Mutations in a minibinder against an HTH merR-type domain-containing protein

The target is an HTH merR-type domain-containing protein from Lactobacillus.

Target sequence: MSRKYSIGDIARKLNMTTRTIRFYDQKNLVKPESIGENGYRYYGEEQIQRLELINYLRGLNFSIKQIKQLLNDQKGSDSLLLLFQKQIEENDAQIADLKQK

Starting binder sequence: MSSKEELLKIIYSYAEESKELAKIAKKKGKKKVSKSIKKYIKFLYNKAKKIKKNKSDDFSKEAKKRLEFILHNASIFFKFLLRQ

Folding the sequences together gives this model.
């Protein structure tokens, strides 16, 4: 029996609303892993990790369209890697500026 | 210890995890993913070198937490790539 999570479980785990998770489903950004015999939607570990990554990118003010391009493009891995490097470098600048506060 | 040493420990810990993920990617035949992870590891080691050489030891708790958050999400991204 595979491990599965309800939308409520995911919302609590990720500190998200069920509305947001349904919105990502509506936009085809994250679909449920399966629909059980009882008709309920279930999400697995892959969907949880995808939701975490999307939540991170949304926090950086990326649009849904931009996130789709980053995650679905074969070249997206290099682009997202450069994004992480840029975020680390920008964080360094904030660290260096602490002397002026 | 010092906030510099704490920052270095965080970077090295994620670099070591990323090394294991690069090995897994290579074993799975995902050569491009493995190469991308290795480039990221090199970037992390270069950053650690710069932090060691920087005389400043005044790091905010917020900046450290932000670095951990970025590194955590990069780790999630690599694990996502290994499952594709």
């Amino acid at each position: 029996m595979s491990r599965k999570y309800s939308i409520g479980d995911i919302a609590r785990k990720l500190n998200m609303t069920t509305r947001t998770i349904r919105f990502y489903d509506q936009k085809n950004l994250v679909k449920p892993e399966s629909i059980g015999e009882n008709g309920y939607r279930y999400y697995g570990e892959e969907q949880i990790q995808r939701l975490e990554l999307i939540n991170y990118l949304r926090g950086l003010n990326f649009s849904i369209k931009q996130i789709k391009q980053l995650l679905n493009d074969q070249k997206g891995s290099d682009s997202l890697l450069l994004l992480f490097q840029k975020q680390i470098e920008e964080n360094d600048a904030q660290i260096a500026d602490l002397k002026q506060k | 210890m010092s906030s510099k040493e704490e920052l270095l420990k965080i970077i090295y810990s994620y670099a070591e995890e990323s090394k294991e993920l690069a090995k897994i990617a290579k074993k799975k035949g995902k050569k491009k993913v493995s190469k991308s992870i290795k480039k990221y590891i090199k970037f992390l080691y270069n950053k650690a070198k710069k932090i060691k050489k920087n005389k400043s030891d005044d790091f905010s708790k917020e900046a450290k937490k932000r670095l951990e958050f970025i590194l955590h999400n990069a780790s999630i991204f690599f694990k996502f790539l290994l499952r594709q």

All structures and effects on binding described here are computational predictions, not measurements.

1. Threonine in place of Phe43, tyrosine in place of Ser56 and isoleucine in place of Ala74 are predicted to bind worse than the starting design, which serves as the reference. In binder helix 2, Phe43 spans target Gln85, Ile88 and Glu89, whereas threonine reaches only Ile88. Ile74 adds contact with target Ile88, but binder Leu67 and Ile70 lose theirs, and Tyr56 finds no lasting partner. The smaller side chain at 43 is one plausible cause.

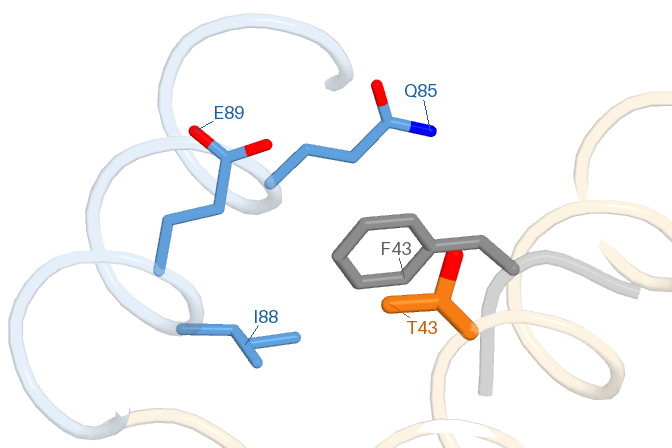
Threonine (orange) in place of binder Phe43 (gray), with target Gln85, Ile88 and Glu89 (blue). Each close-up shows one of several predicted models, with close polar atoms joined by dashes; only those that persist from model to model count as bonds in the text.

2. Putting tyrosine in place of Gln84 should weaken binding. Neither residue at the binder's C-terminus holds the target steadily, so direct contacts do not explain the result. Elsewhere, binder Arg83 loses its hydrogen bond to target Gln49.

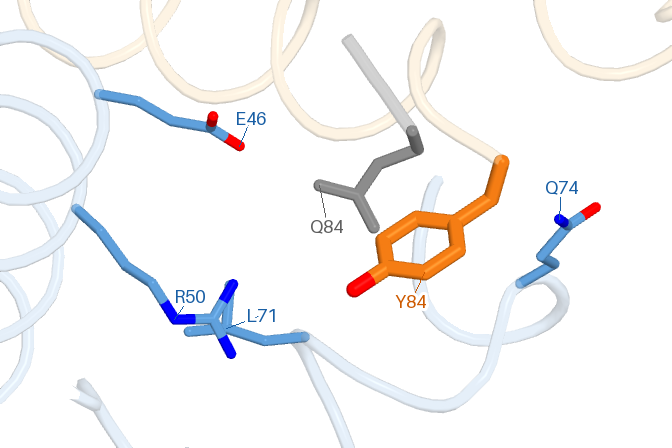
Tyrosine in place of Gln84, with target Glu46, Arg50, Leu71 and Gln74.

3. With methionine in place of Asn73 and asparagine in place of Arg83, predicted binding improves. Both sit in binder helix 3. Met73 keeps asparagine's contacts with target Tyr56 and Phe84 and adds Glu52 and Leu53, while Asn83 gives up the hydrogen bond to target Gln49. A flexible, nonpolar side chain probably suits this largely hydrophobic patch, although neither mutation is tested alone. This mutant becomes the reference.

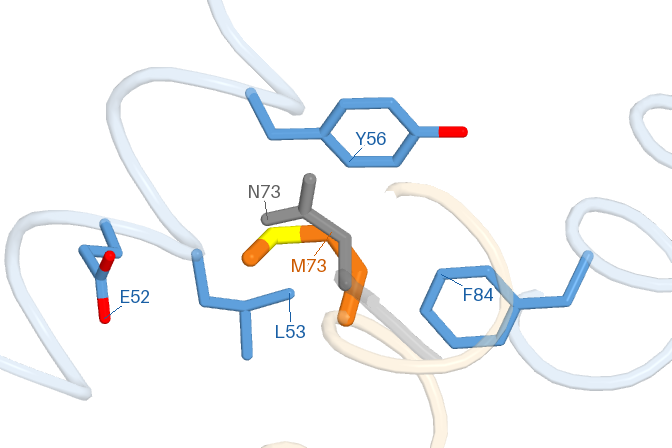
Methionine in place of Asn73, with target Glu52, Leu53, Tyr56 and Phe84.

4. Aspartate in place of Ser60 and methionine in place of Phe77 give about the same predicted binding as the reference. Loop position 60 makes no stable contact either way. In helix 3, Phe77 lies among target Leu53, Leu71, Ser77, Leu80, Leu81 and Phe84; methionine retains Leu53, Leu80 and Phe84. New contacts from binder Lys30 and Val33 to target Gln74 may offset the loss. The reference is unchanged.

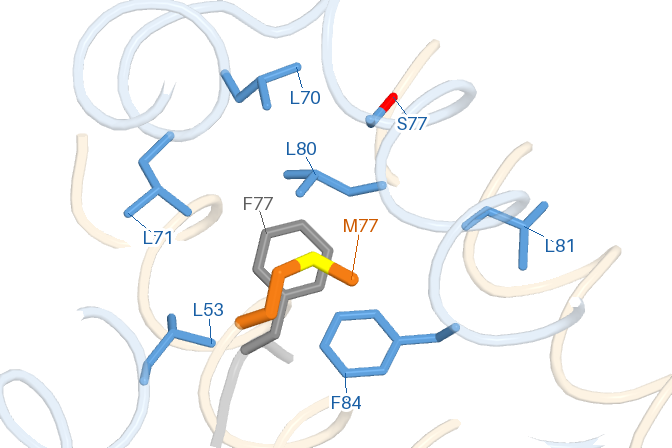
Methionine in place of Phe77, with target Leu53, Leu71, Ser77, Leu80, Leu81 and Phe84.

5. Set against alanine in place of Ser60, valine in place of Ile76 and glycine in place of Phe80, the reference has the predicted advantage. Ala60 stays off the target. In helix 3, Val76 keeps target Gln49 and Leu53 but loses Glu52, and Gly80 abandons target Arg50. Glycine offers no side chain for packing and tends to destabilize helices, either of which may contribute.

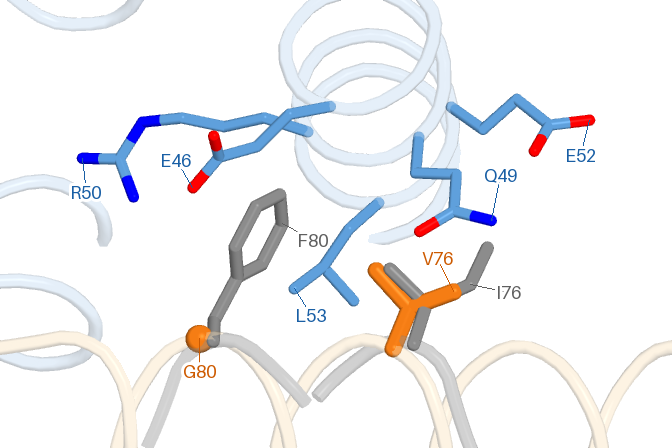
Valine and glycine in place of Ile76 and Phe80, with target Gln49, Arg50, Glu52 and Leu53.

6. Introducing valine in place of Leu44, leucine in place of Ala74 and methionine in place of Phe77 is expected to lower binding. Val44 loses a marginal contact with target Ile88, and Leu74 touches only target Phe84, as alanine does. Met77 sheds the same contacts as in mutant 4, where it is tolerated, so suspicion falls on the other two mutations. Leucine may crowd a site that alanine already fills.

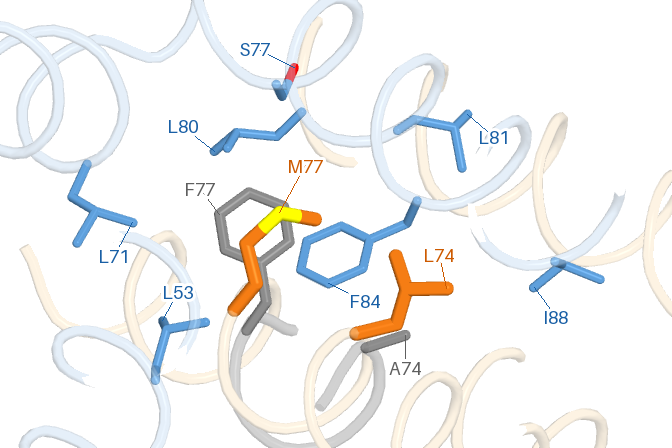
Methionine and leucine in place of Phe77 and Ala74, with target Leu53, Leu80, Leu81 and Phe84.

7. For methionine in place of Phe69, serine in place of Ile70 and tryptophan in place of Phe77, the computed call is no real difference. Met69 still meets target Tyr56, while Ser70 keeps target Gln87 and Ile88 but loses Phe84. Trp77 preserves most of phenylalanine's packing, losing target Leu81 but hydrogen-bonding to the backbone of target Ser77. This pocket appears to accept several large hydrophobic residues. The reference stands.

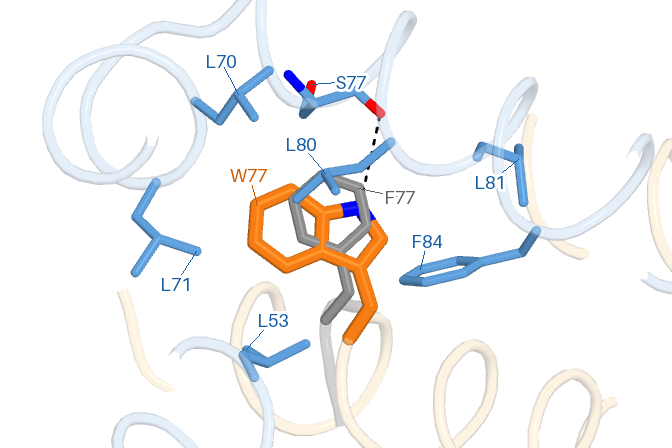
Tryptophan in place of Phe77, with target Leu53, Leu71, Ser77, Leu80, Leu81 and Phe84.

8. Putting valine in place of Phe43 and tryptophan in place of Lys47 should make binding much weaker. Val43 reaches only target Gln85. One turn along helix 2, Trp47 still rests on target Ile88 but cannot form lysine's salt bridge with target Asp92. Binder Leu67 and Ile70 also lose target Ile88. Reduced packing and the missing charge pair may both matter.

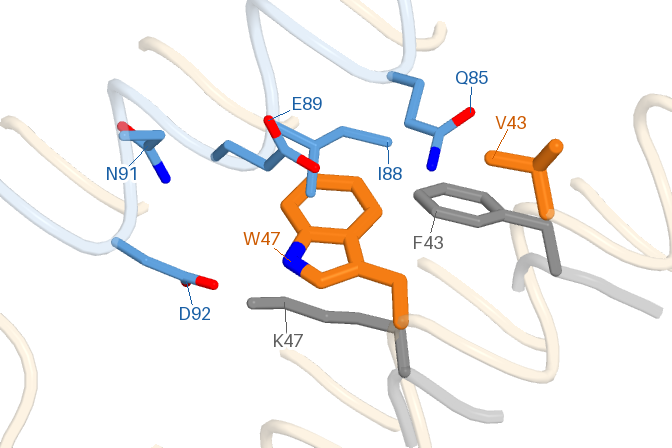
Tryptophan and valine in place of Lys47 and Phe43, with target Gln85, Ile88, Glu89 and Asp92.

9. With phenylalanine in place of Tyr40, modelled binding stays about where it was. This helix 2 ring goes from grazing target Gln85 and Ile88 to lying against them. The hydroxyl seems dispensable, but the closer fit brings no clear gain, and Tyr40 is retained.

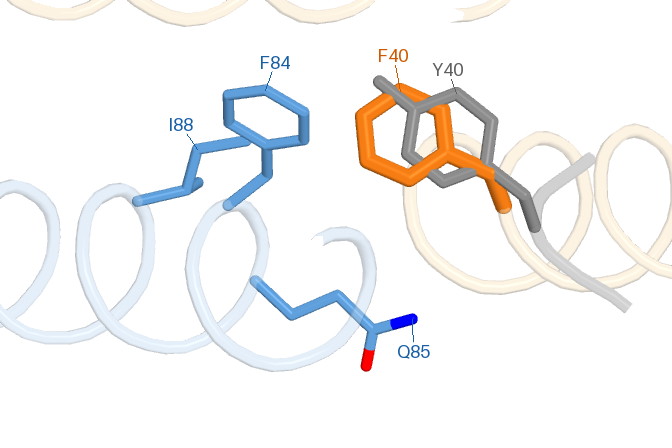
Phenylalanine in place of Tyr40, with target Phe84, Gln85 and Ile88.

10. Isoleucine in place of Lys32, arginine in place of Phe43 and isoleucine in place of Lys50 produce looser predicted binding than the reference. All lie in helix 2. Ile32 only brushes target Gln74, which lysine rests against, and position 50 has no persistent contact in either form. Arg43 forms a salt bridge with target Glu89 but leaves Ile88, suggesting that a charge pair may be a poor exchange for hydrophobic cover here.

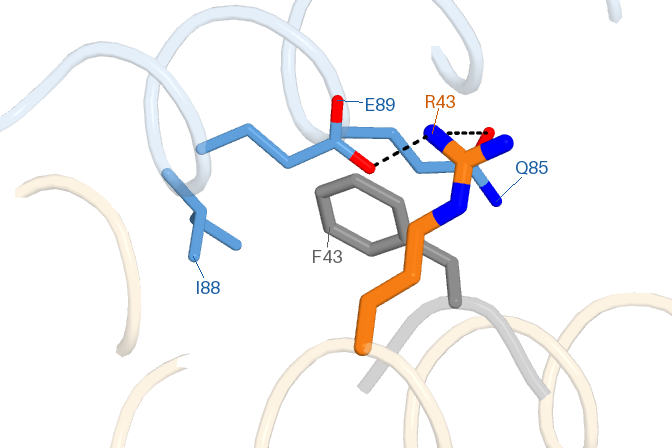
Arginine in place of Phe43, with target Gln85, Ile88 and Glu89.

11. Leucine in place of Phe43 and methionine in place of Phe80 roughly tie with the reference in predicted binding. Leu43 loses target Glu89 but covers both Gln85 and Ile88, which threonine, valine and arginine do not. Met80 keeps target Arg50 and adds Leu71. Neither position seems to require an aromatic ring, though neither mutation is carried forward.

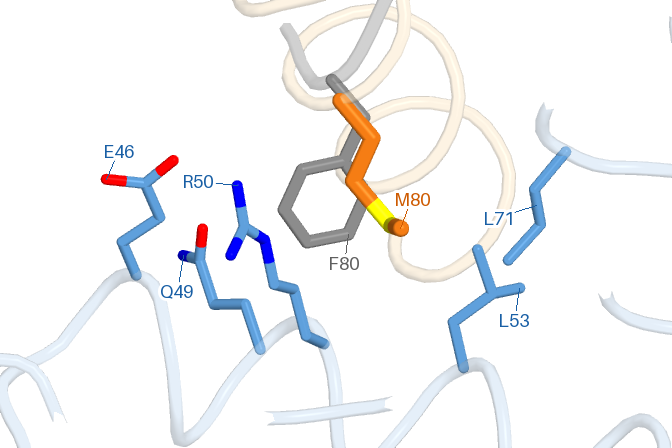
Methionine in place of Phe80, with target Arg50, Leu53 and Leu71.

12. Introducing lysine in place of Arg66 is expected to leave binding essentially intact. In helix 3, arginine hydrogen-bonds to target Asn91, which lysine hardly reaches. That bond therefore seems nonessential, at least when a long, positively charged side chain remains. Arg66 is kept.

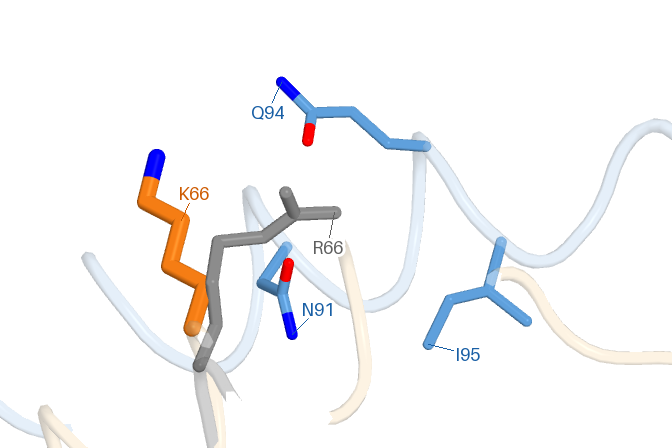
Lysine in place of Arg66, with target Asn91, Gln94 and Ile95.

13. For tryptophan in place of Phe43, valine in place of Ala63 and serine in place of Ala74, the prediction is little change. Trp43 spans target Gln85, Ile88 and Glu89, as phenylalanine does. Val63 preserves a backbone hydrogen bond to target Asn91 and packing against Ile95, and the small Ser74 still touches target Phe84. The conserved contacts fit the outcome, and the reference stays.

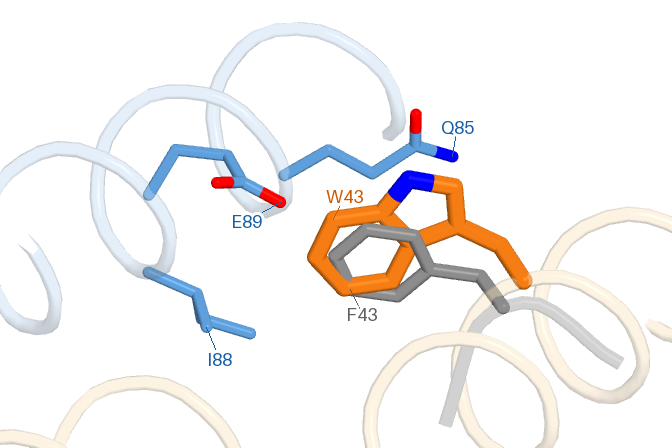
Tryptophan in place of Phe43, with target Gln85, Ile88 and Glu89.

14. Putting valine in place of Phe80 should make binding much tighter. Near the end of helix 3, valine keeps target Arg50 and gains Leu53, which binder Ile76 relinquishes. Binder Asn83 now settles against target Glu46, and Tyr40 against target Leu81 and Gln85. A compact branched side chain may let the helix seat better than phenylalanine or methionine allows, while supplying packing that glycine cannot. This mutant becomes the reference.

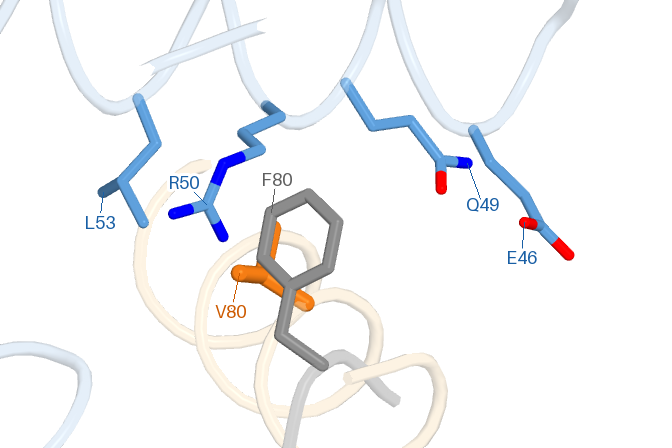
Valine in place of Phe80, with target Glu46, Gln49, Arg50 and Leu53.

15. With tryptophan in place of Met73, predicted binding gets worse. Both touch target Glu52, Leu53, Tyr56 and Phe84, so the partners alone do not explain the decline. The rigid, bulky ring may displace its neighbors: binder His72 loses a hydrogen bond to target Glu52, and Phe77 loses target Leu81.

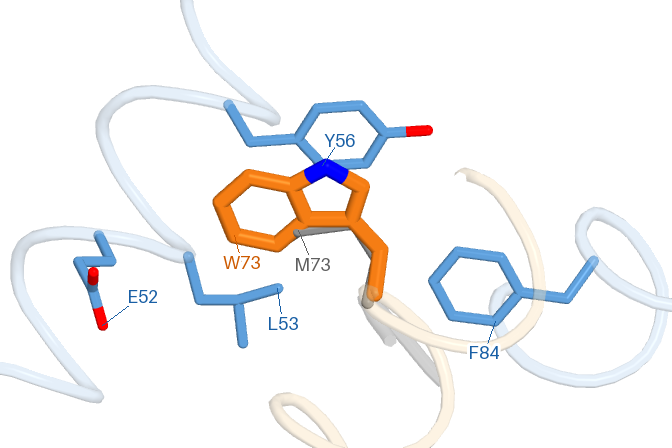
Tryptophan in place of Met73, with target Glu52, Leu53, Tyr56 and Phe84.

16. Isoleucine in place of Leu67 and serine in place of Met73 produce far looser computed binding than the reference. Position 67, in helix 3, shifts from hydrophobic target Ile88 to polar Asn91. Ser73 loses target Glu52 and Leu53, keeping only Tyr56 and Phe84, as asparagine originally does. Lost hydrophobic packing at either site could be responsible.

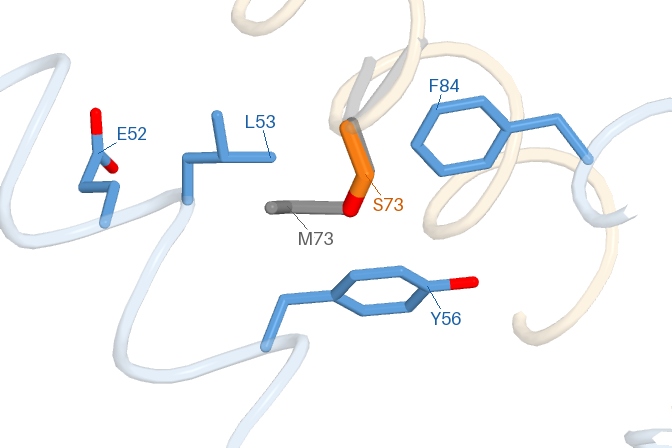
Serine in place of Met73, with target Glu52, Leu53, Tyr56 and Phe84.

17. Leucine in place of Ser36, glutamate in place of Asp57 and tyrosine in place of His72 have the predicted advantage over the reference. In helix 2, Leu36 trades a hydrogen bond to target Asp78 for packing against Ser77, Asp78 and Leu81. In helix 3, Tyr72 keeps histidine's hydrogen bond to target Glu52 and also lies against that residue. Loop position 57 remains unengaged. The added packing is a likely explanation, though credit cannot be divided. This mutant becomes the reference.

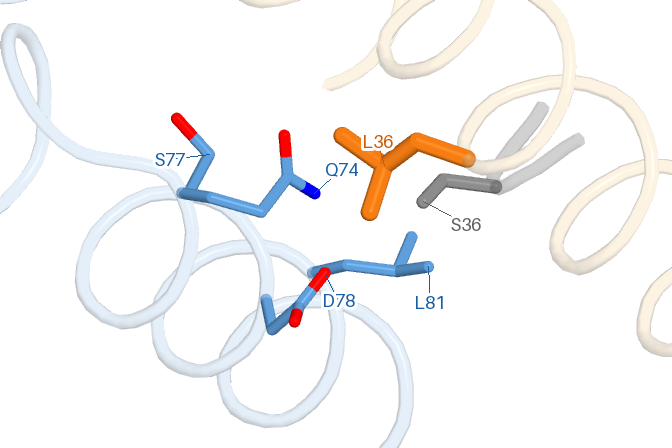
Leucine in place of Ser36, with target Ser77, Asp78 and Leu81.

18. Introducing glutamate in place of Ser56 and glutamine in place of Ala63 is predicted to leave binding much the same. Glu56 loses serine's contact with target Lys99, despite the complementary charge, and Gln63 loses target Asn91 and Ile95. These contacts may contribute little, or a new salt bridge from binder Lys47 to target Glu89 may compensate. Neither mutation is kept.

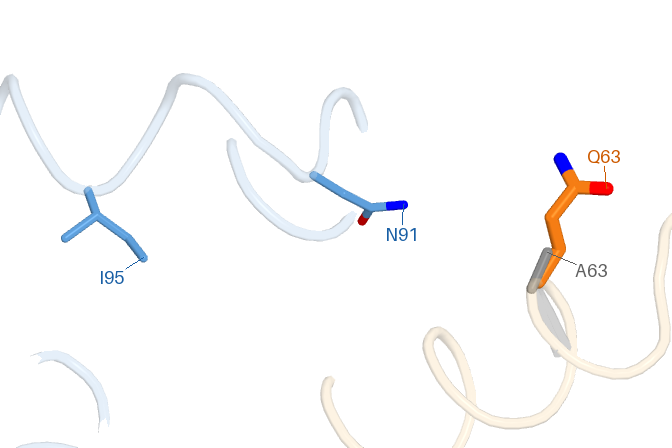
Glutamine in place of Ala63, with target Asn91 and Ile95.

19. For phenylalanine in place of Arg66, the computed call is far worse. In the reference, arginine lies against target Asn91 and hydrogen-bonds to Gln94. The mutant cannot be placed reliably on the target, so its contacts are unknown. Since lysine is tolerated, this polar site may need a flexible, charged side chain rather than a hydrophobic ring.

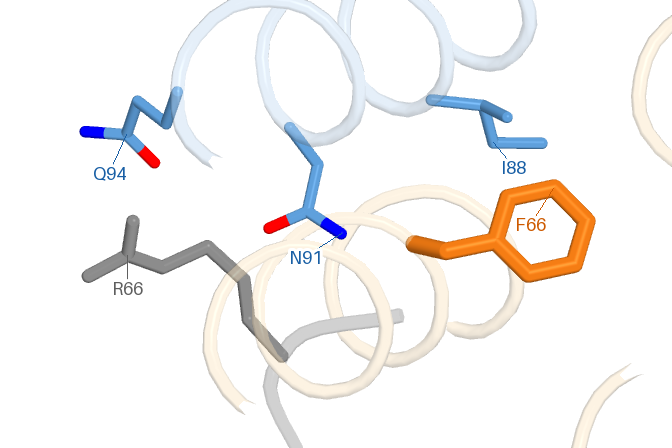
Phenylalanine in place of Arg66, laid onto the reference pose, with target Ile88, Asn91 and Gln94.

The best design is mutant 17, which carries Leu36, Glu57, Tyr72, Met73, Val80 and Asn83. It is predicted to bind far better than the starting design, and its interface is modelled with confidence.

Final binder sequence: MSSKEELLKIIYSYAEESKELAKIAKKKGKKKVSKLIKKYIKFLYNKAKKIKKNKSEDFSKEAKKRLEFILYMASIFFKVLLNQ

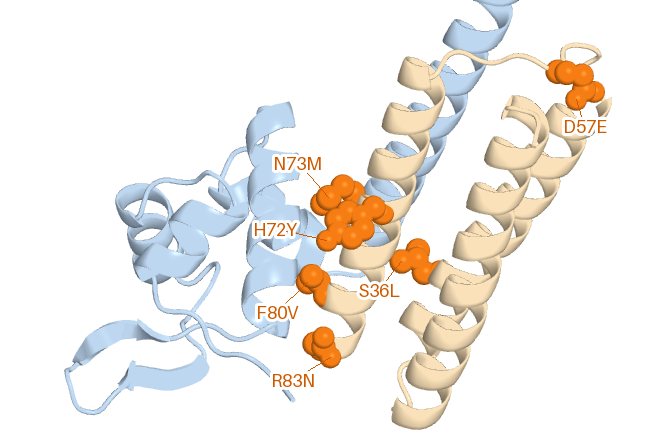
The final complex, with the target in pale blue, the binder in pale orange and side chains that differ from the start as orange spheres.

The predictions favor a binder whose helices 2 and 3 cover the target's hydrophobic surface from Leu53 and Tyr56 through Leu81 and Phe84 to Ile88, using side chains of well-matched size. In helix 3, the clearest preference is for valine at binder position 80, against target Arg50 and Leu53. Methionine is favored at 73, and a large hydrophobic residue at 77, where phenylalanine, methionine and tryptophan all appear acceptable. In helix 2, position 43 favors phenylalanine, tryptophan or leucine covering both target Gln85 and Ile88.

Less certainly, because the evidence comes from combined mutations, the predictions favor binder Leu36 against target Leu81, Tyr72 against target Glu52, Leu67 against target Ile88, Lys47 paired with target Asp92, and a small residue at 74. Binder position 66, beside target Asn91, suits arginine or lysine.

The predictions argue directly against phenylalanine at binder position 66, tryptophan at 73 and tyrosine at 84. Threonine, valine or arginine at 43, tryptophan at 47, serine at 73 and glycine at 80 occur only in combinations predicted to bind worse, and are also best avoided.